The target was the sulfur reductase DrsE.

Target sequence: MYRIVVQINDAEKLASSLNSVINLRNDLQDAEIEVVFHQSAIKALLKNGNFVNTINDLISHRITVVGCRNSLNSQRLTEDMLLQGVKVVQAGVGEIVRKQAEGWIYLKL

Starting nanobody, numbered sequentially along its chain: EVQLVESGGGLVQPGRSLTLSCAASGFPVNGYAMGWYRQAPGKQRELVAAISFSRTSYADSVKGRFTISRDNAKNSIYLQMNSLRPEDTALYYCARELRFLLSPSSDVWGQGTQVTVSS

Structure prediction before any mutation:
């Protein structure tokens, strides 16, 4: 069973990045998948954003969705603006490093 | 305990419609790739339709006639079969997929429900 930490950081690539996450889950139904959104991509996690249905689908398909608090702050957003079911860590890059140190496979999308 | 239970099979005339149901227990259907398979006598089991997320896939022989769907509140998947033909006669199985692929890579199977299309 694979454990995979995925980095998504670019709002302009969100449609293709999220499509790749769906492809990953479809190819690996029993993998543990965490997706860390930071920098401009944090906007994908907003309750009123363009990707609400997609993010909810990822969560329902057993994908852990993580947002970066530092990115929220830099975008002048707050944690209460995020979709239910999103987890928040202080620094997205720190979460990615910790997961790799635990033996997770790193994937940049 | 993970289970899949199919229902809705029967004897129908060519050109008519049937809806198959597959009720899941022990896991949520909206969290997994799910598929319908069929096996005609003397033939290998074949994938008929599959669903994962909002994506569906169909065997060429059923495109335009069959529709897979999911009802998360009833924790079930369905196969709507329209314009049935004698060659659709088979034992139909619901399955949970390990991969969203054409070849069988399923970890949970139902017992099957018979569909017979005959005059």
């Amino acid at each position: 069973m694979y454990r995979i930490v995925v980095q998504i950081n670019d709002a302009e690539k969100l449609a293709s990045s999220l499509n790749s996450v769906i492809n990953l889950r479809n190819d690996l139904q029993d993998a543990e998948i965490e997706v860390v959104f930071h920098q401009s991509a944090i906007k994908a996690l907003l309750k009123n954003g363009n990707f609400v249905n997609t993010i909810n689908d990822l969560i329902s398909h057993r994908i852990t969705v993580v947002g970066c608090r530092n990115s929220l702050n830099s975008q002048r957003l707050t944690e209460d603006m995020l979709l239910q079911g999103v987890k928040v860590v202080q620094a997205g890059v720190g979460e990615i490093v910790r997961k790799q140190a635990e033996g997770w496979i790193y994937l940049k999308l | 305990e993970v289970q899949l239970v199919e229902s809705g099979g029967g004897l129908v005339q060519p050109g008519r419609s049937l809806t198959l149901s597959c009720a899941a227990s022990g896991f949520p259907v909206n969290g997994y790739a799910m598929g319908w398979y069929r096996q005609a006598p003397g033939k290998q089991r074949e994938l008929v339709a599959a669903i994962s997320f909002s994506r569906t896939s169909y065997a060429d022989s059923v495109k335009g006639r069959f529709t897979i769907s999911r009802d998360n509140a009833k924790n079930s998947i369905y196969l709507q079969m329209n314009s049935l033909r004698p060659e659709d006669t088979a034992l139909y199985y619901c399955a949970r997929e390990l991969r969203f692929l054409l070849s069988p890579s399923s970890d949970v199977w139902g017992q099957g429900t018979q569909v017979t299309v005959s005059s």

All structures and effects on binding were computed, and none was measured by experiment.

The first mutant, G31N/F100H, altered two of the binder's loops. In CDR1, Gly31 had made a backbone hydrogen bond to target Arg62. In CDR3, Phe100 had rested against target Asn26, and their main chains had shared a hydrogen bond. For G31N/F100H, the model expected binding to fall steeply. It could not place the mutant reliably on the target, and neither replacement could be blamed alone. The starting design remained the running best.

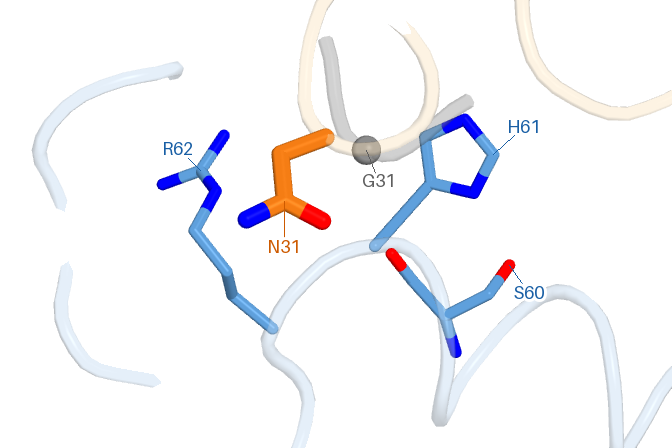
G31N near target Ser60, His61 and Arg62, with the old side chain in gray, the new one in orange and target residues in blue. The close-ups each come from a single predicted structure, whose polar contacts are dashed; a bond that most other predictions lack is treated as absent in the text.

Next came F53Y/L98N. The binder's Phe53, in CDR2, had nestled among target Ile22, Arg25, Asn26, Asp57, Leu58 and His61, with a backbone hydrogen bond to His61, while Leu98 in CDR3 had bonded main chain to main chain with target Gln29. The predicted effect of F53Y/L98N was to weaken binding greatly. No dependable bound structure emerged, and either replacement, or both, could have been responsible.

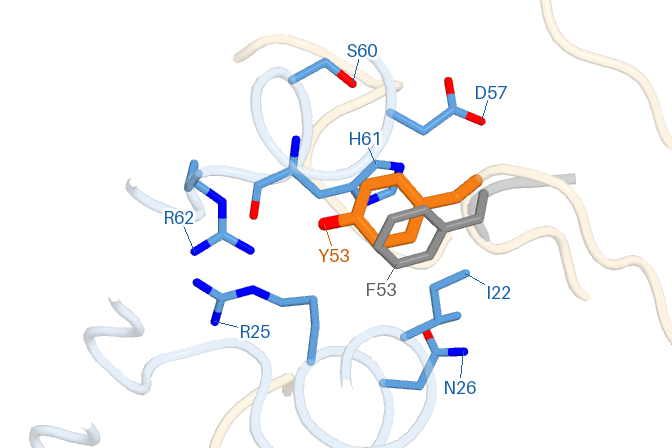
F53Y laid onto the earlier design's pose, with target Ile22, Arg25, Asn26, Asp57, Ser60, His61 and Arg62.

E97H replaced a CDR3 glutamate that had only grazed target Gln29. Here E97H lowered predicted binding sharply. The binder's position became uncertain, a larger effect than so faint a contact could explain.

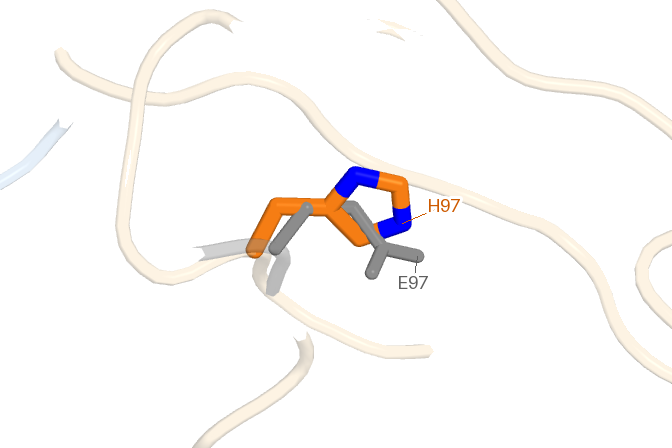
E97H laid onto the earlier design's pose, with no target residue close enough to draw.

The E97L mutant was built from the running best, exchanging the same glutamate at the fringe of target Gln29 for leucine. It was predicted to be the stronger binder and became the running best. Leu97 also just brushed Gln29, so no new contact accounted for the gain. Since histidine had likewise removed the negative charge, charge alone was an unlikely explanation. Perhaps an aliphatic side chain supported the base of CDR3 better than either polar one.

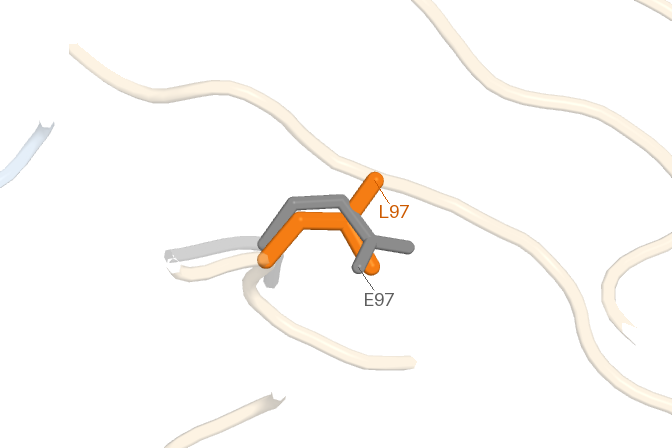
E97L, with no target residue within drawing range.

S57K/S106A changed a serine in CDR2 and another in CDR3, neither of which had kept in contact with the target. This mutant was modelled as a stronger binder than the running best, and both replacements were carried forward alongside E97L. Lys57 and Ala106 formed no lasting target contacts either. The benefit may have come through loop shape or overall charge, and it could not be assigned to one position.

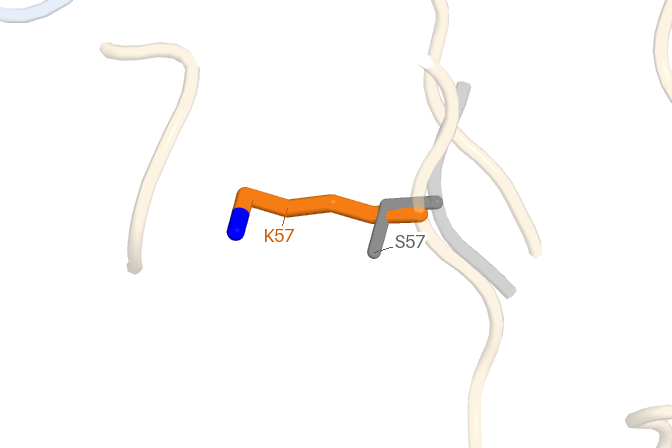
S57K, with no target residue near enough to show.

Y32T shortened the CDR1 tyrosine that had lain against Arg62, in a loop of the target. For Y32T, the model expected binding to drop far below that of the running best, and it found no trustworthy arrangement of the two proteins. An aromatic ring offers arginine a broad, flat surface, which a short, branched threonine probably could not supply.

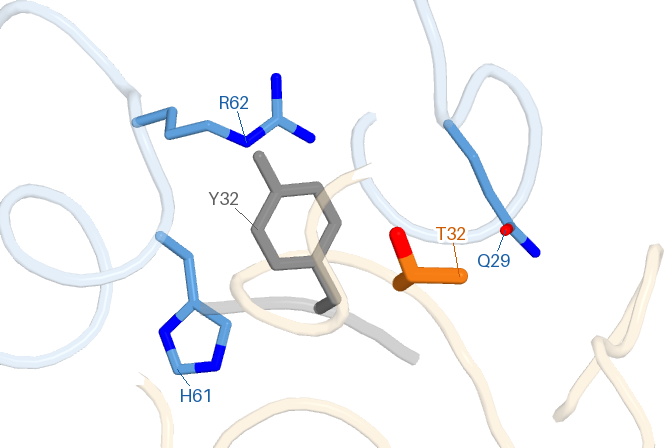
Y32T with target Gln29, His61 and Arg62.

One residue along in CDR1, A33N replaced an alanine that had sat against target Gln29 and made a backbone hydrogen bond to it. What A33N did to computed binding was weaken it severely. The complex was too uncertain for new contacts to be read. Asparagine is larger and more polar than alanine, and it may have crowded a spot where the chains came close together.

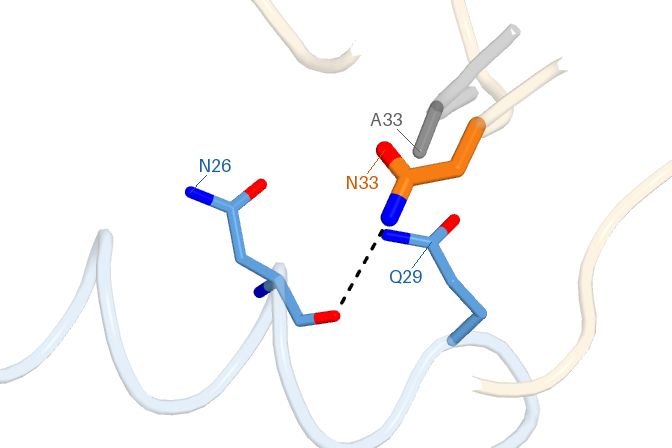
A33N beside target Asn26 and Gln29.

L101S put a small polar residue in place of a CDR3 leucine that had no persistent contact with the target. Here L101S raised predicted binding, and it joined E97L/S57K/S106A in the running best. Ser101 did not engage the target steadily either, so the contacts left the gain unexplained. One possibility was that serine better suited a position facing water.

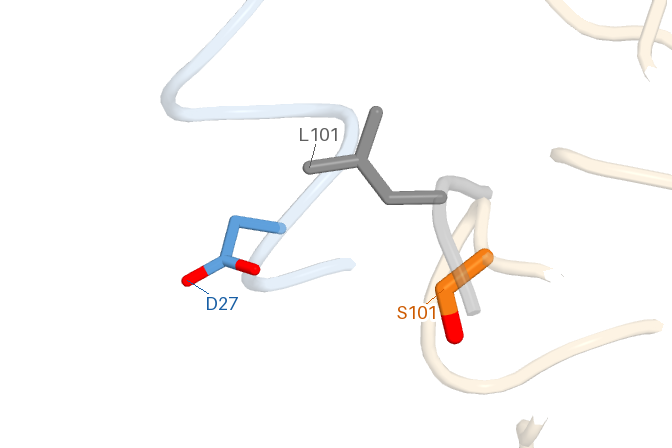
L101S and target Asp27.

The F53Q mutant was built from this new running best, removing the CDR2 ring that had lain among target helix residues including Ile22, Leu58 and His61. Toward the target, it was predicted to be much the weaker binder, and its placement was unresolved. Glutamine has reach, but its flexible, polar side chain was probably a poor substitute for a flat hydrophobic ring against isoleucine and leucine.

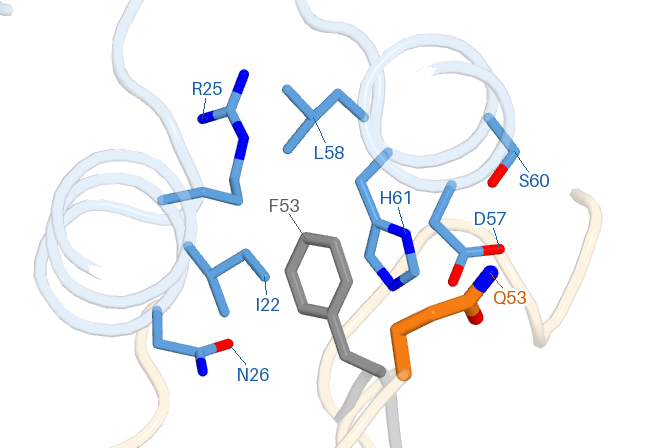
F53Q laid onto the earlier design's pose, among target Ile22, Arg25, Asn26, Asp57, Leu58, Ser60 and His61.

A33Q returned to the binder's alanine beside target Gln29, this time with a longer amide. This mutant was a far weaker binder than the running best in the prediction. Gln33 pressed against target Asn26 and Gln29, hydrogen bonding to Gln29 and to the backbone of Asn26. Meanwhile, the main-chain bond between binder Leu98 and target Gln29 disappeared. The added bulk plausibly pushed that pairing apart, consistent with the crowding suspected for asparagine. New contacts at one position had to be weighed against losses elsewhere.

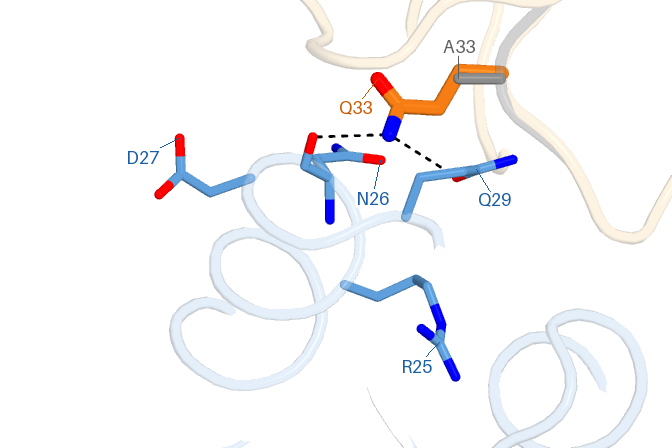
A33Q with target Arg25, Asn26, Asp27 and Gln29.

F53L exchanged the binder's ring next to target Ile22 and Leu58 for a smaller, aliphatic side chain. For F53L, the model expected binding to fall a long way, and no convincing complex was obtained. Taken with the glutamine result, this suggested that hydrophobicity alone was insufficient and that the ring's size or flatness mattered too.

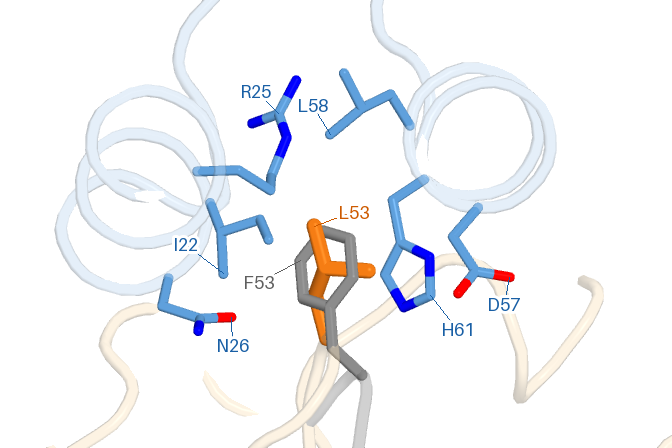
F53L among target Ile22, Arg25, Asn26, Asp57, Leu58 and His61.

S52H/F53V changed adjacent CDR2 residues. Ser52 had hydrogen bonded to target Asn26, which also belonged to the helical patch covered by the binder's Phe53. The computed effect of S52H/F53V was to weaken binding drastically, leaving no well-defined binding mode. Valine probably covered too little of the patch, and histidine may have been too bulky to copy serine's bond, but their effects could not be separated.

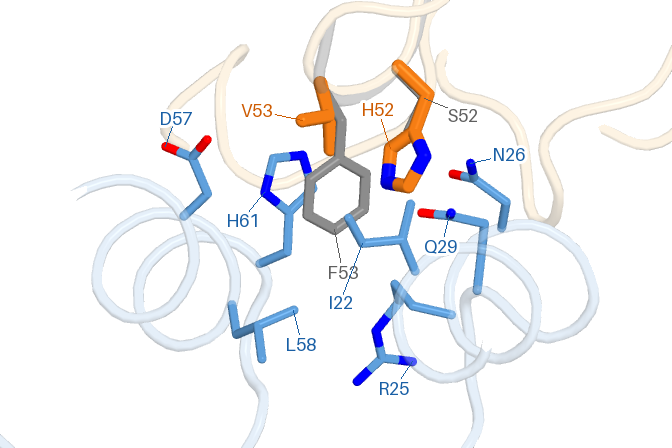
S52H/F53V laid onto the earlier design's pose, with target Ile22, Arg25, Asn26, Gln29, Asp57, Leu58 and His61.

R55I replaced a CDR2 arginine that had hydrogen bonded to Asn19 and Asn23 and leaned on Ile22, all on a target helix. Here R55I kept predicted binding about steady, and the running best retained its arginine. Ile55 merely skimmed target Ile22 and Asn26, and the hydrogen bonds were gone. They may have been worth little overall, because polar groups at a protein surface can bond to water instead, and holding a long side chain still has a cost.

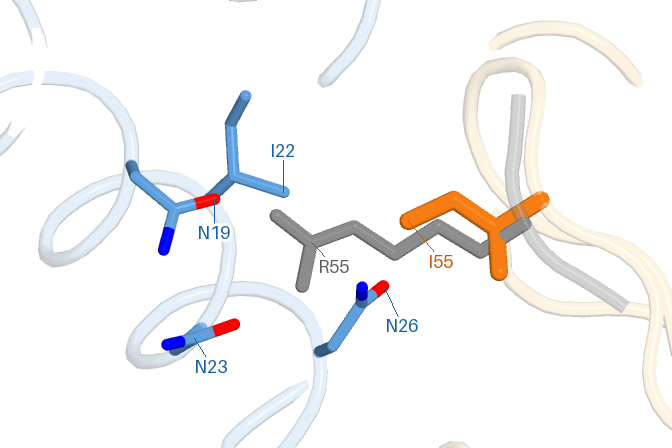
R55I alongside target Asn19, Ile22, Asn23 and Asn26.

The Y32T mutant was built again, from a running best that now included L101S, and once more took away the binder's ring beside target Arg62. It was predicted to be the weaker binder by a wide margin, with no reliable placement. Whatever the binder had gained from Ser101 apparently could not make up for losing the tyrosine.

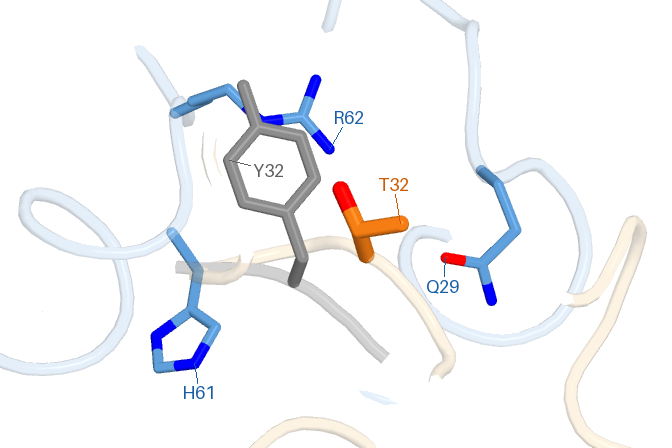
Y32T near target Gln29, His61 and Arg62.

F100I replaced the CDR3 phenylalanine that had met target Asn26 through both packing and a main-chain hydrogen bond. This mutant was computed to be a much weaker binder than the running best. Ile100 still touched Asn26, but the main-chain bond was lost, as was the hydrogen bond from binder Arg55 to target Asn23. Isoleucine branches close to the backbone and may have shifted the loop. Since R55I had shed the Asn23 bond at little cost, the change around Asn26 seemed the likelier cause.

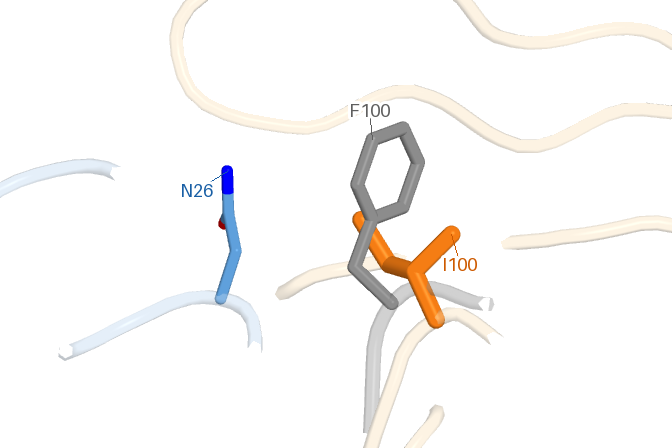
F100I next to target Asn26.

Y32A cut the CDR1 side chain that had supported target Arg62 down to a methyl group. For Y32A, the model expected a large fall in binding and could not settle on a bound orientation. Alanine lacks threonine's branch and hydroxyl, so their shared outcome pointed to the missing tyrosine more than to anything peculiar to threonine.

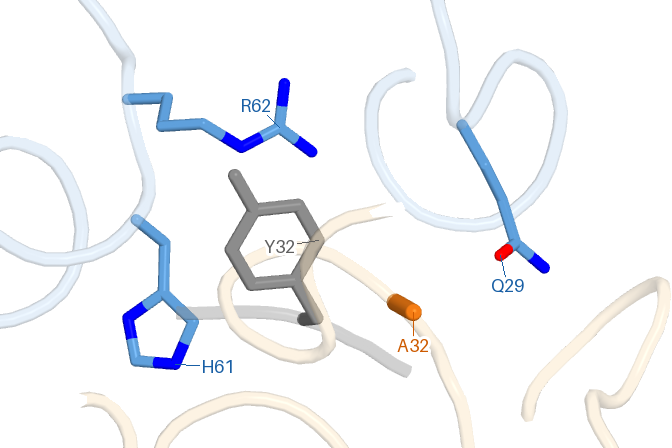
Y32A with target Gln29, His61 and Arg62.

F53Y, now made without L98N, added a hydroxyl to the binder's ring in the patch around target Ile22, Leu58 and His61. What F53Y did to predicted binding was weaken it greatly, and the geometry of the complex was left in doubt. This replacement was thus damaging by itself, while the effect of L98N remained unknown. The site may have lacked room for the hydroxyl, or buried it without a hydrogen-bonding partner.

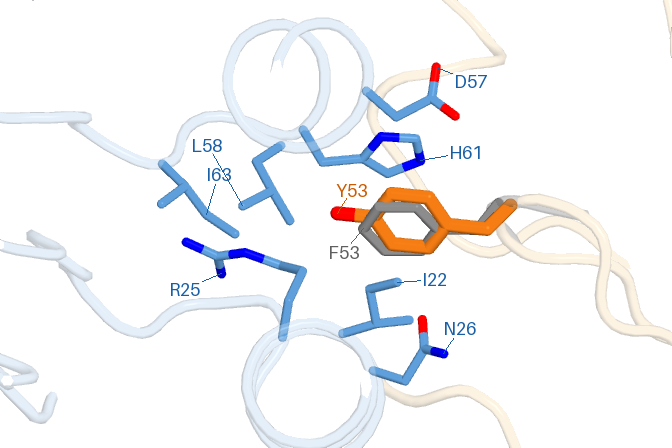
F53Y among target Ile22, Arg25, Asn26, Asp57, Leu58, His61 and Ile63.

The best design overall carried E97L/S57K/S106A/L101S. It was predicted to bind far better than the starting nanobody, and its interface was modelled with moderate confidence. Its contacts were nearly those of the start, except that binder Arg99 now lay against target Asp27 as well as keeping its salt bridge to it.

Final sequence: EVQLVESGGGLVQPGRSLTLSCAASGFPVNGYAMGWYRQAPGKQRELVAAISFSRTKYADSVKGRFTISRDNAKNSIYLQMNSLRPEDTALYYCARLLRFSLSPSADVWGQGTQVTVSS

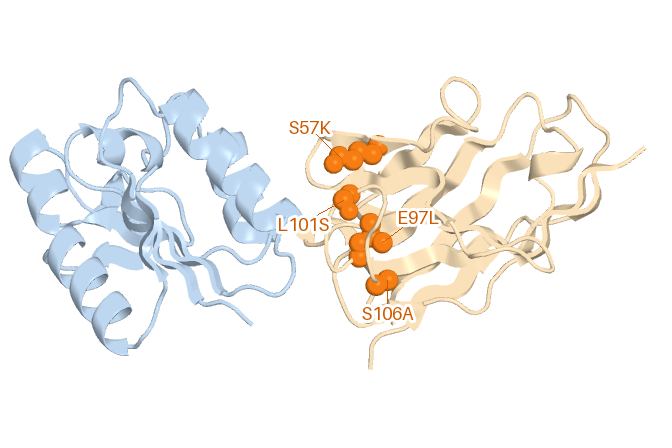
The whole final complex, with the target in pale blue, the binder in pale orange and the side chains that differ from the start as orange spheres.

Against this target, the predictions favored a binder with phenylalanine at position 53, covering the helical patch around target Ile22, Leu58 and His61. Glutamine, leucine and even tyrosine were poor substitutes. They also favored tyrosine over small residues at 32, against target Arg62, a compact alanine at 33 beside target Gln29, and phenylalanine over isoleucine at 100, against target Asn26. Main-chain bonds from binder Leu98 and Phe100 to target Gln29 and Asn26 appeared worth protecting. Binder Asn30, Gly31, Ser52 and Arg99 supplied further polar contacts that were never tested individually, whereas Arg55 could give way to isoleucine with little predicted change.

The predicted gains came from binder positions with little or no target contact: leucine at 97, serine at 101, and lysine at 57 together with alanine at 106. The predictions therefore favored preserving the central contacts and adjusting the residues around them, while avoiding the loss of the interface rings, a hydroxyl on the ring at 53, larger amides at 33 and histidine at 97.